# Mutating a helical minibinder against a bacterial transporter

The starting design is a 68-residue minibinder that lays two helices against a bacterial transporter, or possibly one domain of it.

Target sequence: MTDADNNNAKSELKSNSQPNNPLHGVKLDDIVTYLEDKYGWEELGSRINIRCFTHDPSVKSSLKFLRRTPWAREKVERLYLKSIR

Starting design: NRLRERIMRIIERLLRIVERISNFLMRIIRRLKRIFGDTEEVRRLQQFVENEMQEAFSSLDEAEDEVQ

The predicted pose of the binder on its target:
């Protein structure tokens, strides 16, 4: 019974409130640059296992991949939000 | 130059196709997690799909860069 309560709370946090987007005005470039500066490519690749962080990584190649892959971008944005709290 | 432009358009189309396939497969993974839970088998399938899609994107991005 408690499992449903957790799922509902998470859904309500994501749904109809229309709060300001915490990433409003933040460019993906800034996110990747911040995370690379904070963690370095090796640690970043350990936390988010995507090839653009582990194989000849660069900000340019990372942006290219993340702009095309929403599921990967979501992981990166989530880590960013945790990192700036 | 005309050949390069044709190859570039093909690569760009392939990138869009891989993008759509990647997003579709990730929706399937989410559904499997809802049905079966976050099991080790579903996590391994997710990692396999993510790895294969990343390899495809990387290969096409490299080809795109070399053609330019």

The first helix runs past target R68, P70 and W71. The second rests Q54 and F57 against target F65, with acidic side chains pairing with target R51, K64, R68 and K75. Residues belong to the binder unless marked as the target's. All structures and outcomes are computed, not measured, with each effect drawn from a comparison of predicted interfaces.

## Design 1: I7L + S22N

In the first helix, I7 has no consistent target contact, while S22 hydrogen-bonds to target W71. What do leucine and asparagine do in their places?

Result: The design ranks worse than the start and cannot be placed reliably on the target. Asparagine may fit poorly beside target W71, though neither mutation is tested alone.

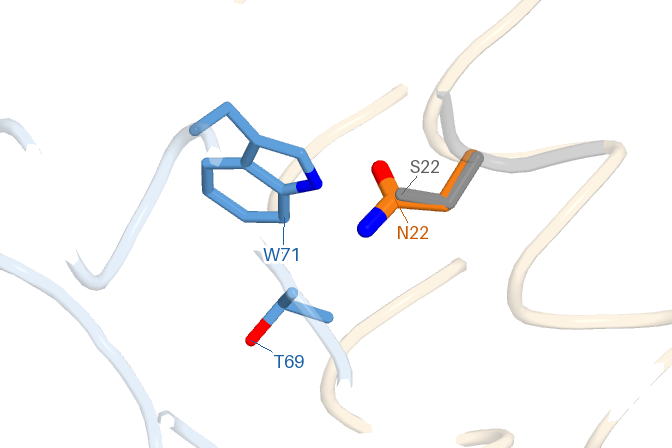
S22N overlaid on the earlier pose near target T69 and W71, with the old side chain gray, the new one orange and target residues blue. These views use one predicted model apiece and draw its polar contacts as dashes; some don't hold up in repeat predictions, and the text doesn't count them.

## Design 2: E50I

E50, in the second helix, lies against target W71 and forms a salt bridge with target K75. Can isoleucine stand in?

Result: Binding is predicted to be weaker, and no dependable pose emerges. The starting interface may rely on that salt bridge.

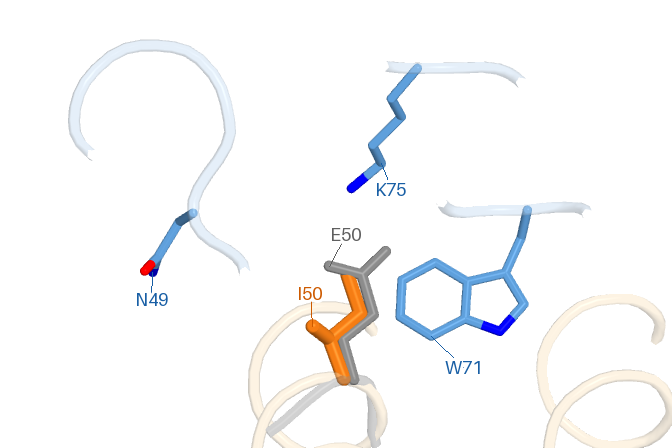
E50I overlaid on the earlier pose, with target N49, W71 and K75.

## Design 3: E50K + E55I

E50 pairs with target K75, and E55 with target R51. What if the first charge is reversed and the second removed?

Result: The calculation disfavors the pair and leaves the binder's placement uncertain. Giving up both salt bridges may be too much for this interface.

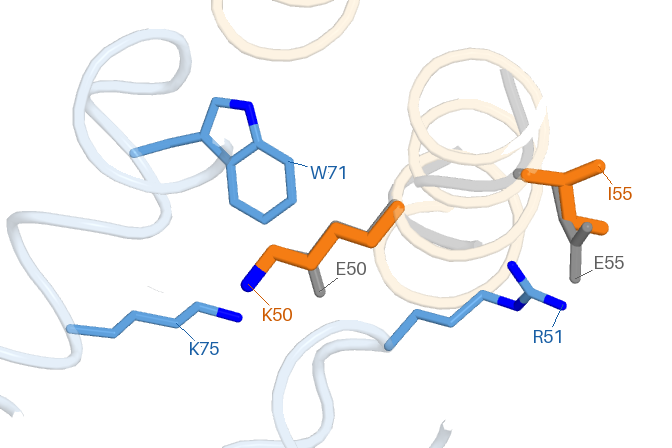
E50K + E55I overlaid on the earlier pose, with target R51, W71 and K75.

## Design 4: D61I

D61, late in the second helix, touches target K64 and pairs with target R68. How does a nonpolar replacement fare?

Result: It ranks about level with the start and is not kept. I61 meets target K64 and F65, but the old salt bridge goes, as do contacts made by E19, N23 and E64. Gains and losses may cancel.

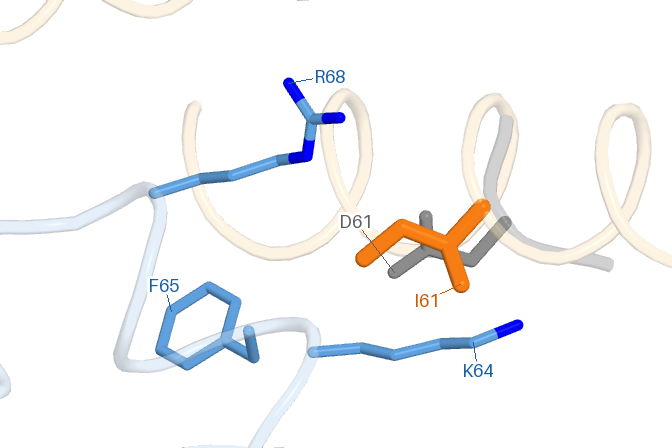
D61I beside target K64, F65 and R68.

## Design 5: S22F + E64Q

S22 hydrogen-bonds to target W71, and E64 pairs with target K64 and R68. What follows from an aromatic ring at one site and a neutral amide at the other?

Result: The mutations are expected to reduce affinity, and the pose is unresolved. Either crowding at position 22 or the lost charge could contribute.

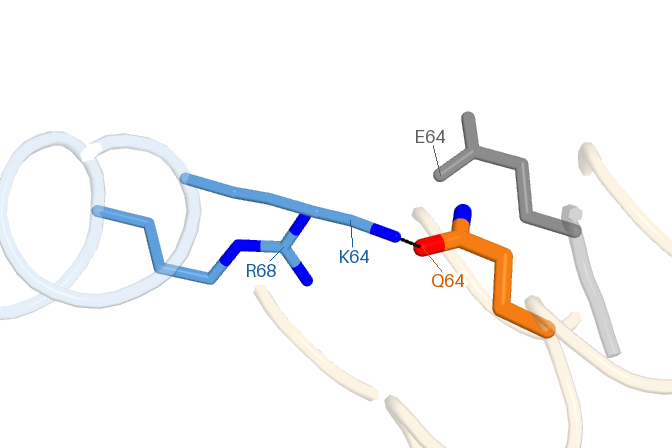
E64Q beside target K64 and R68.

## Design 6: N23D + E50F

N23 rests on target P70, while E50 contacts target W71 and K75. Do aspartate and phenylalanine suit these sites?

Result: This design ranks worse, with no trustworthy placement. Phenylalanine cannot replace the salt bridge, but the added charge at position 23 may also matter.

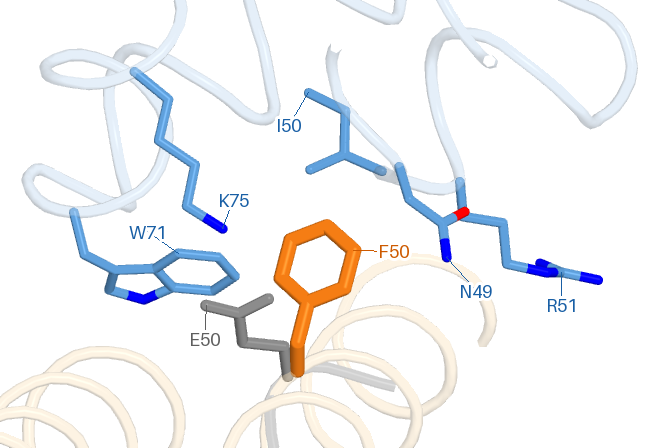
E50F overlaid on the earlier pose, near target I50, W71 and K75.

## Design 7: E50D

E50 reaches target W71 and K75. What happens when it keeps its charge but becomes one carbon shorter?

Result: The design is predicted to bind more weakly and has no clear pose. Negative charge alone seems insufficient, so reach may matter too.

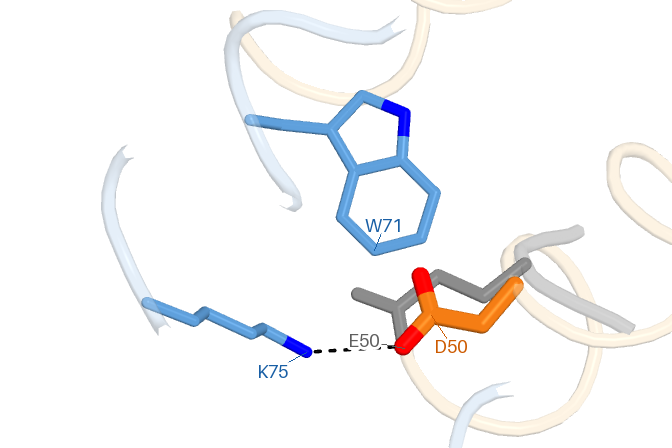
E50D beside target W71 and K75.

## Design 8: S22L + Q54W

S22 bonds to target W71. Q54 nestles among target I50, R51 and F65 and hydrogen-bonds to the backbone of target R51. How do larger, hydrophobic residues compare?

Result: They are disfavored by the calculation, which finds no convincing arrangement. Added bulk or disrupted hydrogen bonding at either site is a plausible cause.

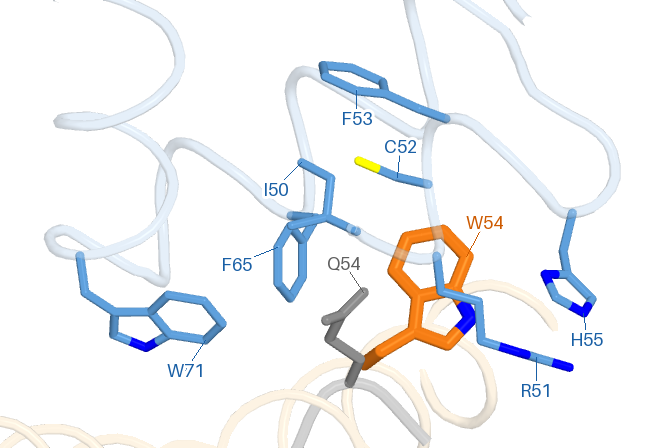
Q54W overlaid on the earlier pose, near target I50, R51, C52, F65 and W71.

## Design 9: I7L + L15F

I7 has no regular partner, and L15 leans on target R68. Does leucine at the first site with a ring at the second change anything?

Result: Predicted binding is essentially unchanged, and the start remains the best design so far. F15 meets target R68 as leucine did, which may explain the tie. L7 stays unengaged, and F57 loses touch with target T69.

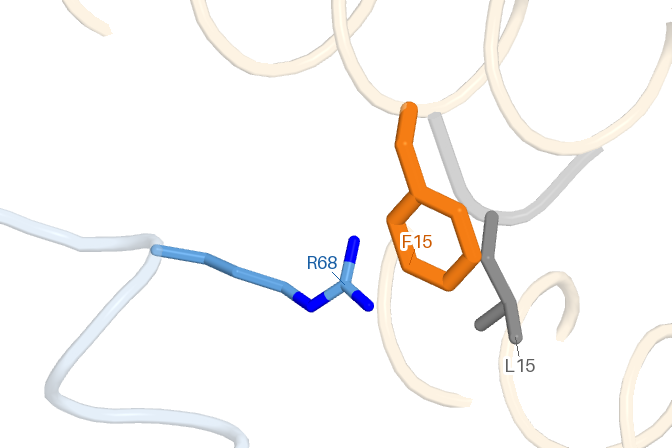
L15F beside target R68.

## Design 10: E55I + E62K

In the second helix, E55 forms a salt bridge with target R51, which E62 only grazes. What comes of replacing both acids?

Result: The design ranks better, and both mutations are carried forward. I55 lies against target R51, while K62 has no consistent contact. Isoleucine may suit the arginine's hydrocarbon stem, though the two mutations' effects cannot be separated.

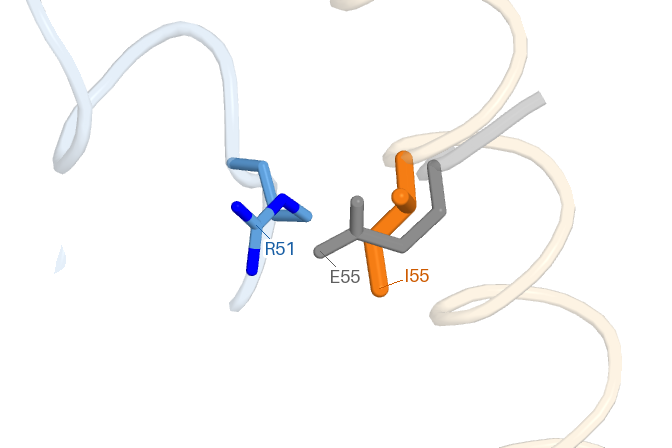
E55I beside target R51.

## Design 11: S58M + D61I

In the best design so far, S58 lacks a steady partner and D61 pairs with target K64 and R68. What if both become nonpolar?

Result: This design is predicted to bind far more tightly, and both mutations stay. M58 reaches target C52, I61 meets target K64 and F65, and E19 gains a salt bridge to target R68. D61I alone was neutral in the starting design, so the gain may come from methionine or from a joint nonpolar surface at positions 55, 58 and 61.

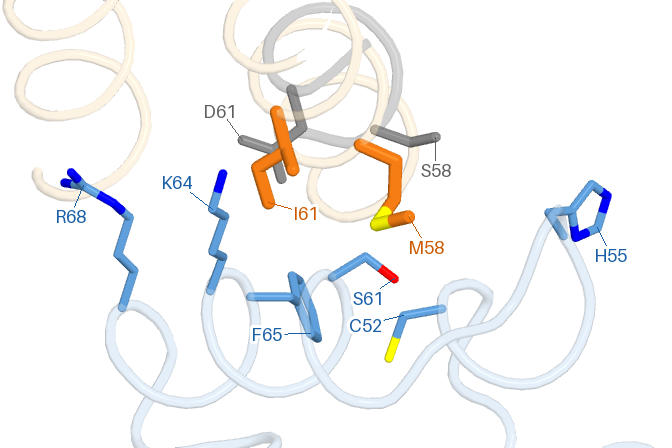
S58M + D61I among target C52, H55, S61, K64, F65 and R68.

## Design 12: L15F + Q47M

L15 contacts target R68, and Q47, in the second helix, brushes target N49. What do phenylalanine and methionine do here?

Result: The ranking hardly moves, and neither is kept. Both make much the same contacts as their predecessors, and a new hydrogen bond from N51 to target N49 brings no evident net benefit.

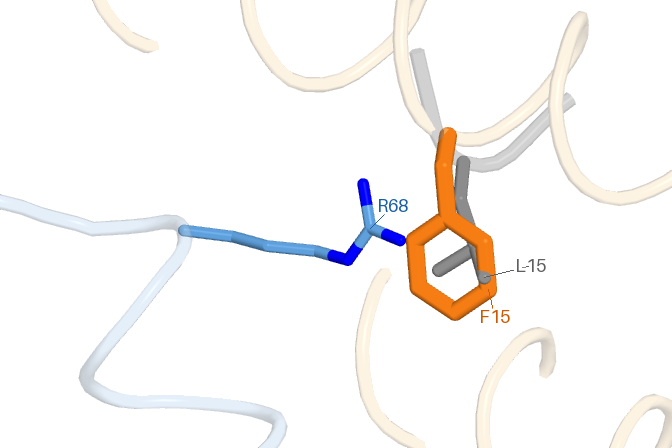
L15F next to target R68.

## Design 13: L15V + Q68E

L15 sits against target R68, while the binder's last residue, Q68, scarcely reaches target K60. How do a smaller side chain and a terminal acid fare?

Result: A large drop in affinity is expected, although V15 still touches target R68 and E68 pairs with target K60. The contacts do not explain this, but valine's low helix propensity might contribute.

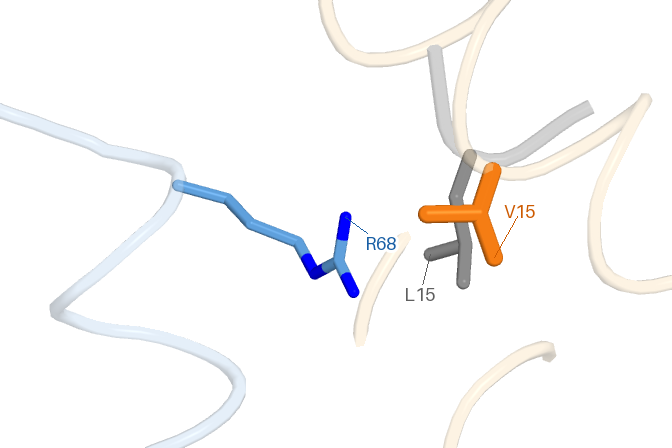
L15V beside target R68.

## Design 14: E19D + I55F

E19, in the first helix, lies along target R68 and forms a salt bridge with it, while I55 contacts target R51. What if the first shrinks and the second grows?

Result: The design ranks far worse. D19 only skims target R68, whereas F55 still meets target R51. The lost salt bridge is a likely cause, though the ring may also carry a cost.

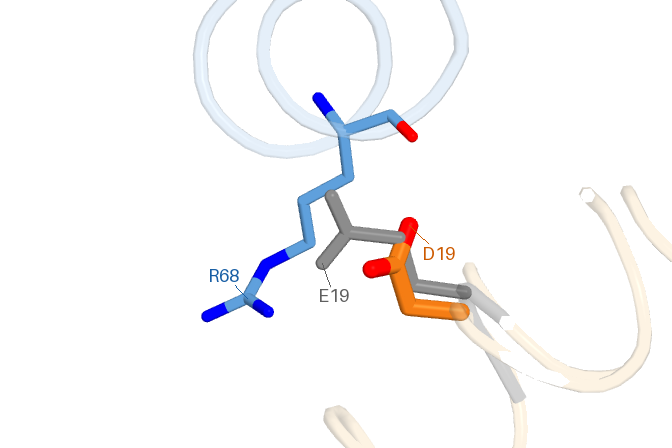
E19D beside target R68.

## Design 15: E19W + Q54T

E19 pairs with target R68. Q54 now hydrogen-bonds to the backbone of target N49 and R51 and touches target I50, R51, F65 and W71. Can tryptophan and threonine fill these roles?

Result: The calculation strongly disfavors them. W19 hardly contacts target R68, and T54 touches target R51, C52 and F65 without the backbone bonds, probably because it is too short. Nearby contacts also shift, with I55 leaving target R51. Either mutation could account for the decline.

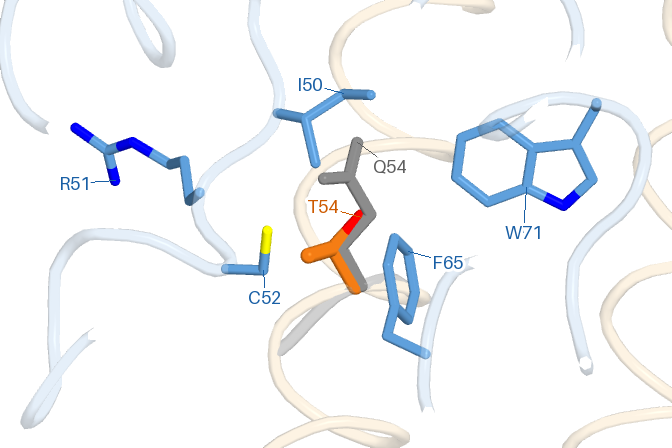
Q54T with the old binder overlaid on the new pose, among target I50, R51, C52, F65 and W71.

## Design 16: E50K

E50 still rests on target W71 and pairs with target K75. What does reversing its charge do in the best design so far?

Result: The mutation is expected to enhance affinity and is kept. K50 stays against target W71, close to the like charge of target K75, while S22 loses its hydrogen bond and F57 its contact with target T69. These changes do not explain the gain. The contrast with design 3 suggests that the remodelled second helix makes the salt bridge dispensable.

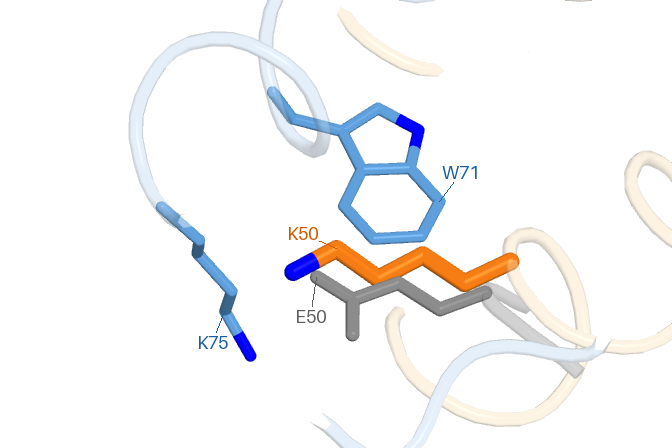
E50K beside target W71 and K75.

## Design 17: I55N

I55 lies against target R51. How does a polar residue of similar size compare?

Result: Much weaker binding is predicted, even though N55 hydrogen-bonds to target R51. Nonpolar contact appears more valuable here, and asparagine may also destabilize the helix.

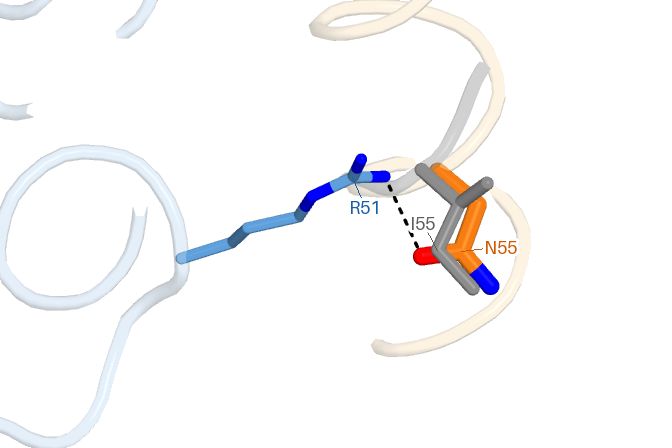
I55N beside target R51.

## Design 18: N23R + A56P

N23 now only brushes target R68 and P70, and A56 has no regular target contact. What do arginine and proline bring?

Result: The pair ranks far worse and yields no reliable pose. Proline probably disrupts the second helix amid its interface residues, though arginine near target R68 could also be unfavorable.

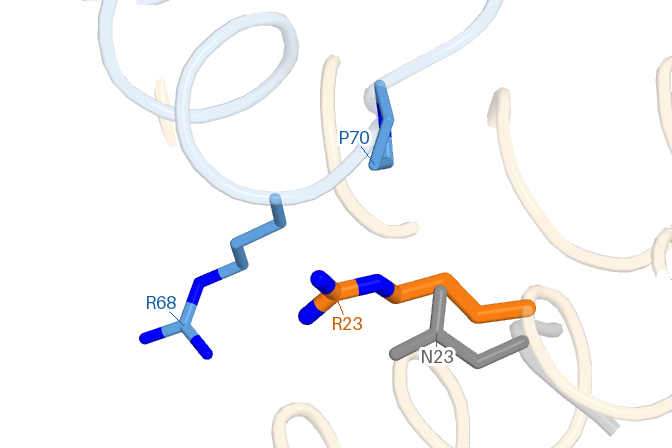
N23R overlaid on the earlier pose, with target R68 and P70.

## Which design ranks best overall?

Design 16 does. It carries E50K + E55I + S58M + D61I + E62K and is predicted to bind far more tightly than the start, with a confidently modelled interface.

Final design: NRLRERIMRIIERLLRIVERISNFLMRIIRRLKRIFGDTEEVRRLQQFVKNEMQIAFMSLIKAEDEVQ

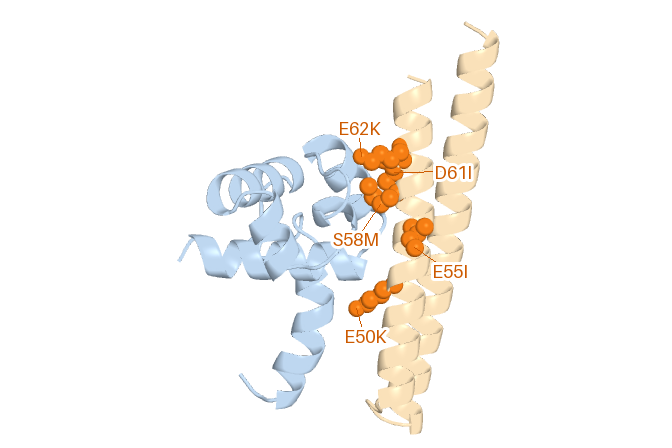
The final complex, with the target pale blue, the binder pale orange and side chains that differ from the start as orange spheres.

## What does this target want from a binder?

The predictions favor a nonpolar face on the second helix: I55 on target R51, F57 on target F65 and R68, M58 across target R51, C52 and F65, and I61 on target S61, K64 and F65. Beside it, Q54 supplies an amide that reaches the target backbone, while the long side chains of M26 and K50 cover target W71.

Complementary charges line the edge. In the final model, E12 and E19 pair with target R68, E64 and D65 with target K64, and K62 with target D56. Position 15 appears to accept leucine or phenylalanine.

The calculation disfavors asparagine at position 55. Paired mutations also argue, less directly, against shortening residues 15, 19 or 54, placing tryptophan at 19 or 54, enlarging S22, or putting proline in the second helix. Position 50 depends on context: every design replacing its glutamate in the starting sequence ranks worse, yet lysine is favored once the nonpolar face is in place.